# A nanobody against a Thermogemmatispora helix-turn-helix protein

The surface this nanobody covers is built around a short, largely hydrophobic helix, with an acidic stretch just beyond it and further helices alongside. It belongs to a helix-turn-helix domain-containing protein from Thermogemmatispora, and the sequence shown may be only one domain. All structures and binding outcomes here are computed predictions, not assay results.

Target: MHKTTIWERVLMEEEYFSAEDIARMLHVNIKRVYQWIKESRLKAANIGTKRRPNYRITRKALQDFLNQGDAR

Starting nanobody: QVQLQESGGGLVQAGGSLRLSCAASGRTFSIIAMGWFRQAPGTEREFVAAIRWRSGRTYYADSVKGRFTISIDKAKNTVYLQMNSLKPEDTAVYYCAANSTIENPEEPEYWGQGTQVTVSS

Numbering runs sequentially along each chain rather than following an antibody scheme. At the start, the binder's framework and its CDR2 and CDR3 loops surround the target's Ile6, Trp7, Val10 and Leu11, while CDR2 arginines pair with the target's Glu13, Glu15 and Asp21. Each step makes one replacement in the best design so far and is judged against that design.

## Lysine in place of Pro108

The binder's Pro108, in CDR3, rests against the target's Trp7. Lysine here is predicted to weaken binding. The variant cannot be placed on the target with confidence, so its contacts are unknown. A compact, rigid proline probably suits the aromatic ring better than a flexible, charged chain.

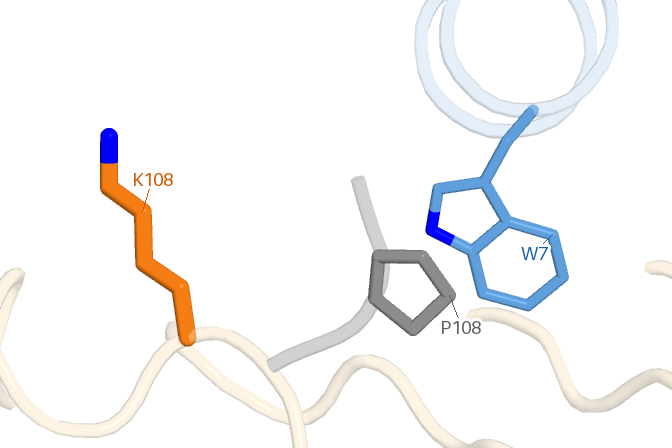
Lysine in place of Pro108 near Trp7, overlaid on the earlier pose, with the old side chain gray, the new one orange and target residues blue. Here and below, any dashes link polar atoms that lie close in one sampled model; the text counts only contacts that most of the models share.

## Glutamate in place of Gly35

Gly35, in the binder's CDR1, only grazes the target's Trp7. With glutamate, the design is predicted to bind much more weakly. No reliable pose emerges, plausibly because a side chain now crowds the space beside the tryptophan and brings a charge into it.

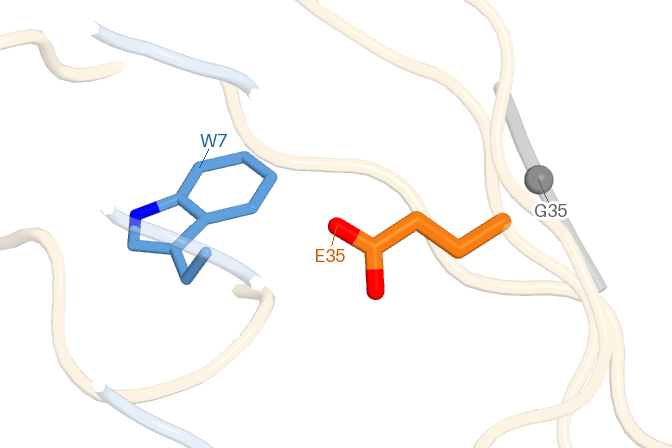
Glutamate in place of Gly35, beside the target's Trp7.

## Arginine in place of Glu103

The binder's Glu103, in CDR3, makes faint contact with the target's Gln63 and Asn67. Arginine is predicted to strengthen binding and is carried forward.

The pose shifts, and Arg103 lies against the target's Leu26, hydrogen-bonding to the backbones of Leu26 and Ala71. The binder's Ile32 moves from the target's Arg59 to Met25, and its Arg52 swaps Glu15 for Glu14. Its Phe29 leaves Leu26, and its Arg54 nears the like-charged target Arg24. Arginine's reach and ability to donate hydrogen bonds to backbone carbonyls may anchor this arrangement.

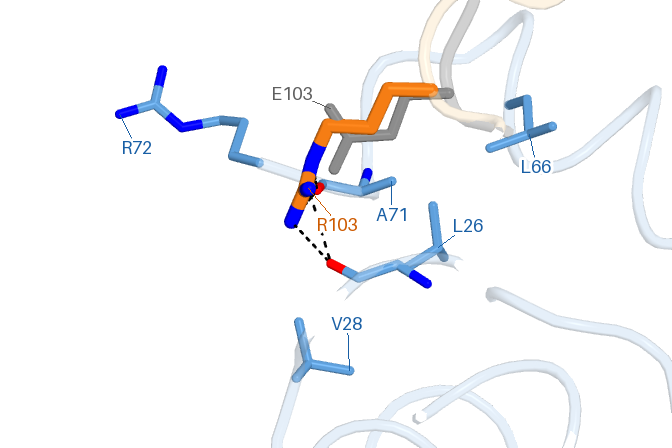
Arginine in place of Glu103, with the old binder overlaid on the new pose and the target's Leu26, Val28, Leu66, Ala71 and Arg72 drawn.

## Histidine in place of Arg103

The binder's Arg103 now engages the target's Leu26 and Ala71. Histidine is predicted to weaken binding sharply. It merely brushes the target's Asn67, and the pose shifts, restoring several starting contacts. The shorter side chain apparently cannot reach the backbone that arginine holds.

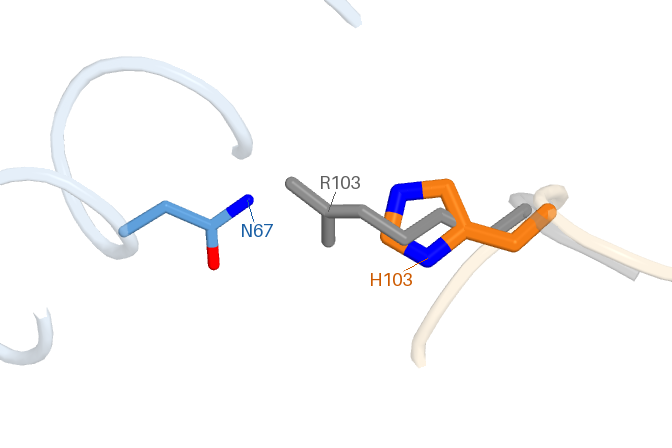
Histidine in place of Arg103 near the target's Asn67, with the old binder overlaid on the new pose.

## Phenylalanine in place of Arg52

In CDR2, the binder's Arg52 touches the target's Val10, hydrogen-bonds to the backbones of Val10 and Leu11, and forms a salt bridge with Glu14. The phenylalanine variant is predicted to bind far more weakly. Its position on the target is uncertain, but a ring that cannot donate hydrogen bonds is a likely mismatch for exposed carbonyls.

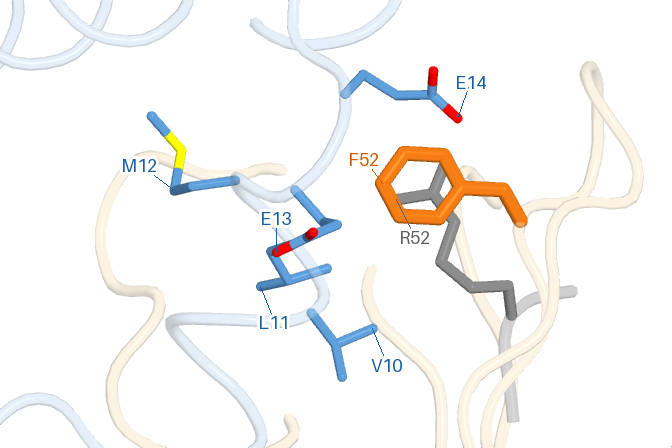
Phenylalanine in place of Arg52, with the target's Val10 through Glu14.

## Tyrosine in place of Ile102

The binder's Ile102, in CDR3, nestles among the target's Met12, Met25, Leu26, Leu62 and Leu66, and shares a backbone hydrogen bond with Met25. Tyrosine is predicted to weaken binding greatly.

It touches Leu11, Met12 and Met25 and bonds to the Leu11 backbone, but loses Leu26, Leu62, Leu66 and the Met25 bond. The binder's Ser100 also releases the target's His27. This hydrophobic pocket seems to fit a branched aliphatic group better than a long, polar-tipped ring.

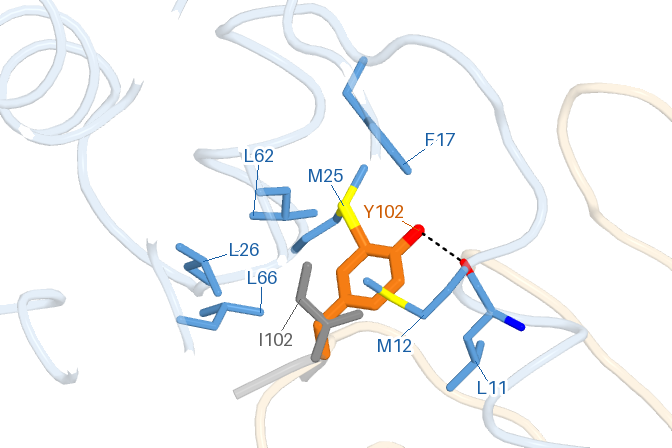
Tyrosine in place of Ile102, among the target's Leu11, Met12, Phe17, Met25, Leu26, Leu62 and Leu66.

## Leucine in place of Ala98

Ala98, in the binder's CDR3, has only marginal contact with the target's Trp7. With leucine the design is predicted to bind more tightly, and it becomes the best design so far.

Leu98 itself still hardly meets Trp7, but the binder's Ala97 now lies against that ring and its Ser30 hydrogen-bonds to the target's His27. Leucine's own contacts do not explain the gain; it may help by settling the neighboring loops.

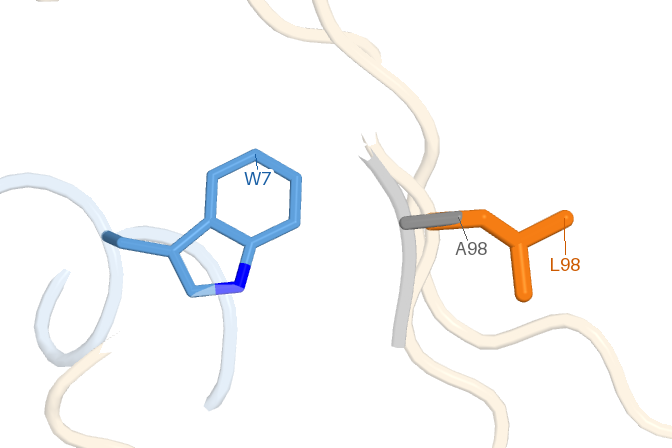
Leucine in place of Ala98, near the target's Trp7.

## Asparagine in place of Arg52

The binder's Arg52 still holds the target's Val10 and Leu11 backbones and pairs with Glu14. Asparagine is predicted to strengthen binding, so it joins Arg103 and Leu98.

Asn52 keeps a bond to the Val10 backbone and sits against the target's Glu13. The binder's Ser55 gains a hydrogen bond to Glu13, while its Arg57 loses a salt bridge there and its Pro105 loses a backbone bond to the target's Glu8. Taken with phenylalanine, this suggests that position 52 needs a hydrogen-bond donor more than a charge, and that a compact one fits better.

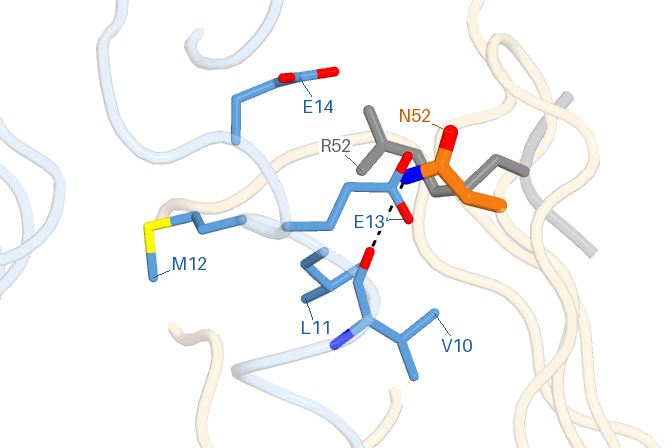
Asparagine in place of Arg52, with the target's Val10 through Glu14.

## Methionine in place of Ala50

The binder's Ala50, in CDR2, sits against the target's Trp7 and Val10. The methionine variant is predicted to bind more weakly. Yet it adds contact with Leu11, and the binder's Arg57 gains salt bridges to the target's Glu13 and Glu14. These contacts do not account for the loss, though crowding is possible.

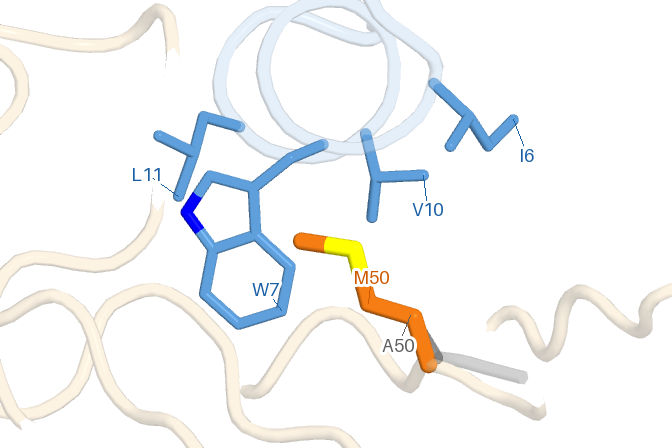
Methionine in place of Ala50, facing the target's Ile6, Trp7, Val10 and Leu11.

## Lysine in place of Ser100

Ser100, in the binder's CDR3, hydrogen-bonds through its backbone to the target's His27. Lysine leaves predicted binding about the same, and serine stays. The bond survives, presumably because it needs no particular side chain, and lysine's added contact with His27 brings no evident benefit.

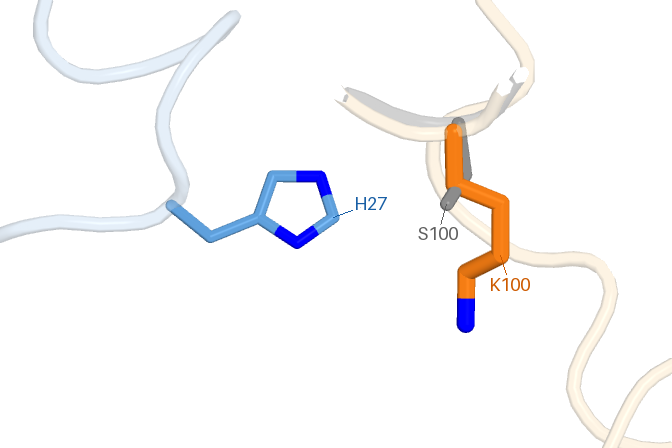
Lysine in place of Ser100, next to the target's His27.

## Leucine in place of Ala97

The binder's Ala97, at the base of CDR3, touches the target's Trp7. Leucine is predicted to weaken binding severely. The modelled complex is too uncertain to read contacts from, but the larger side chain probably takes space that the tryptophan needs.

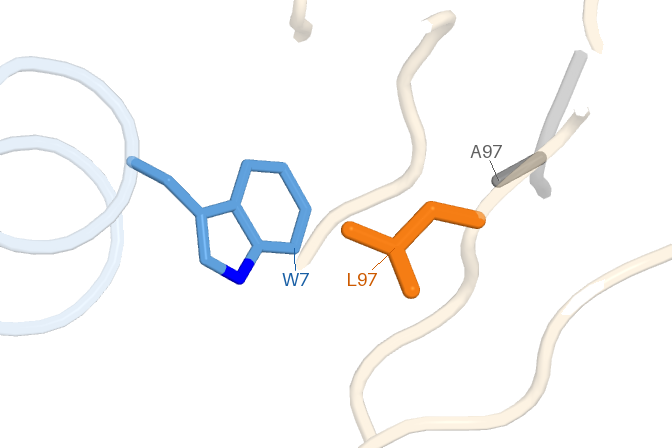
Leucine in place of Ala97, beside the target's Trp7.

## Leucine in place of Thr101

In CDR3, the binder's Thr101 hydrogen-bonds to the backbone of the target's Met25. With leucine, the design is predicted to bind much more weakly. Leu101 only skims the target's Met25, Leu26 and Leu66, and the binder's Arg103 loses its hold on Leu26. Threonine's hydroxyl likely pins this part of the loop, helping to position its neighbors.

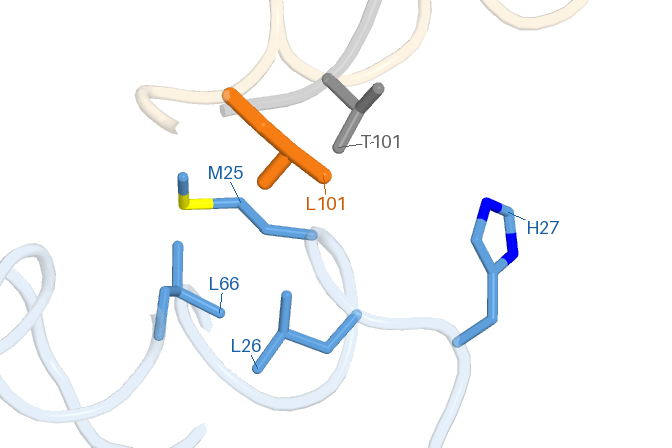
Leucine in place of Thr101, with the target's Met25, Leu26, His27 and Leu66.

## Arginine in place of Pro105

The binder's Pro105, in CDR3, leans on the target's Glu8 and Met12. Predicted binding is essentially unchanged with arginine, so proline remains. Arg105 forms a salt bridge and backbone bond with Glu8, hydrogen-bonds to Asn67 and touches Leu66. However, both it and the binder's Ile102 now miss Met12, so the polar gains may be offset by lost hydrophobic contact.

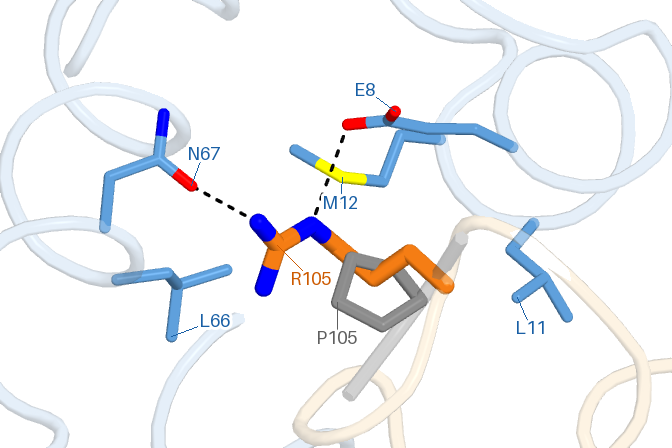
Arginine in place of Pro105, with the target's Glu8, Leu11, Met12, Leu66 and Asn67.

## Isoleucine in place of Arg103

In the best design so far, the binder's Arg103 rests on the target's Leu26 and bonds to its backbone. Isoleucine is predicted to weaken binding substantially.

Ile103 touches the target's Leu66 instead. The binder's Ile32 leaves Met25 and its Asn52 leaves the Val10 backbone, both turning to the target's Glu14. Like glutamate and histidine, isoleucine lacks arginine's combination of length and hydrogen-bond donors, which appears to matter here.

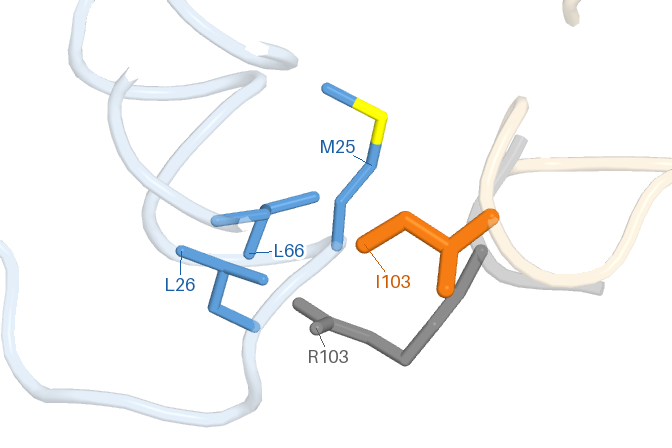
Isoleucine in place of Arg103, with the old binder overlaid on the new pose and the target's Met25, Leu26 and Leu66 drawn.

## Aspartate in place of Glu106

Glu106, in the binder's CDR3, touches the target's His2 and bonds through its backbone to Thr5. The aspartate variant is predicted to bind about as tightly and is not kept. It loses His2 and sits near the like-charged target Glu8, but retains the Thr5 bond, which may be the more important interaction.

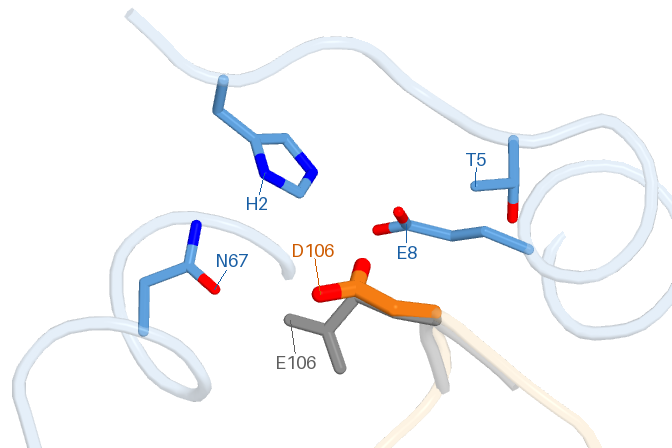
Aspartate in place of Glu106, with the target's His2, Thr5, Glu8 and Asn67.

## Aspartate in place of Ser100

The binder's Ser100 still makes its backbone bond to the target's His27. Aspartate makes little difference to predicted binding, and serine again stays. Like lysine, it keeps the bond and touches His27. Tolerance of either charge suggests that this position works mainly through its backbone.

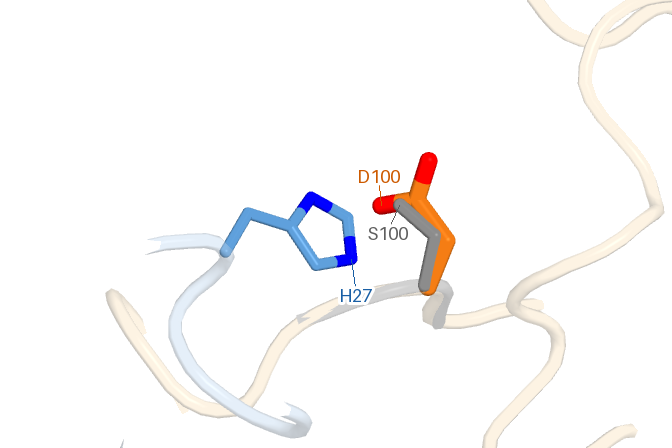
Aspartate in place of Ser100, next to the target's His27.

## Serine in place of Gly35

The binder's Gly35 lies just within reach of the target's Trp7. Serine is predicted to weaken binding dramatically.

Ser35 and the binder's Ala33 now contact Trp7, but its Phe37 and Ala97 lose the ring, and its Glu106 loses the bond to the target's Thr5. Since a small neutral side chain fares badly, as glutamate does, the likely need here is empty space.

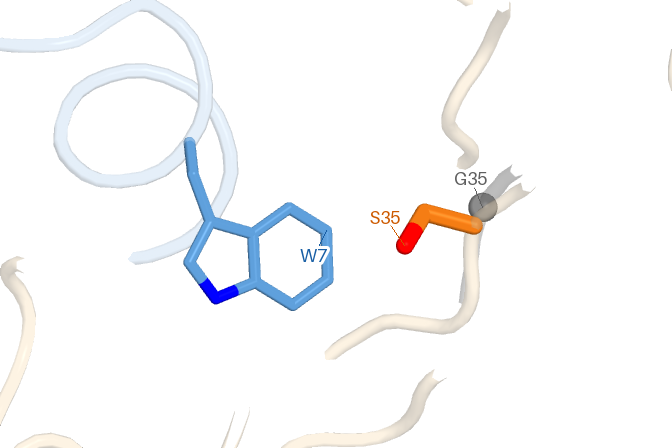
Serine in place of Gly35, beside the target's Trp7.

## What this target wants from a binder

The best design overall carries asparagine in place of Arg52, leucine in place of Ala98 and arginine in place of Glu103. It is predicted to bind far more tightly than the starting nanobody, with a confidently modelled interface.

Final nanobody: QVQLQESGGGLVQAGGSLRLSCAASGRTFSIIAMGWFRQAPGTEREFVAAINWRSGRTYYADSVKGRFTISIDKAKNTVYLQMNSLKPEDTAVYYCALNSTIRNPEEPEYWGQGTQVTVSS

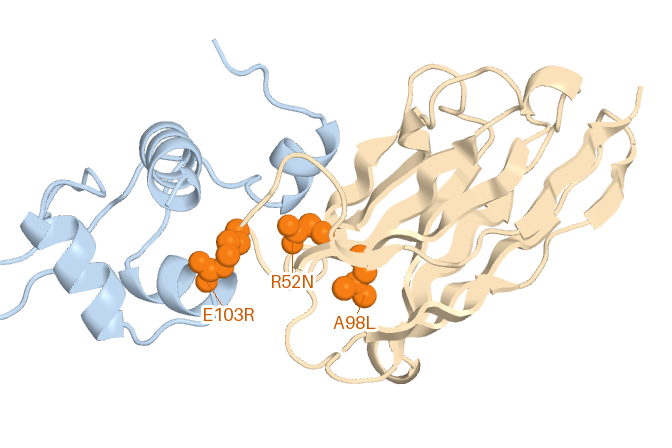
The final complex, with the target pale blue, the binder pale orange and side chains that differ from the start shown as orange spheres.

The predictions favor a close-fitting cradle for the target's Trp7, formed by the binder's Phe37, Ala50, Ala97, Asn99 and Pro108, with Gly35 leaving room. Leucine is preferred over alanine at 98, probably for indirect support.

At the target's Met25 and Leu26, they favor a hydroxyl at binder position 101, a branched aliphatic side chain at 102 and arginine at 103. Beside the target's Val10 and Glu13, they favor a compact hydrogen-bond donor at 52, with the binder's Ser55 and Tyr59 bonding to the glutamate. Positions 100, 105 and 106 tolerate the replacements tried, without predicted gain.

The changes to avoid, according to these predictions, are added bulk at 35, 50 or 97, lysine at 108, aromatic rings at 52 or 102, and replacements that give up the hydrogen bonds from 101 and 103 to the target's backbone.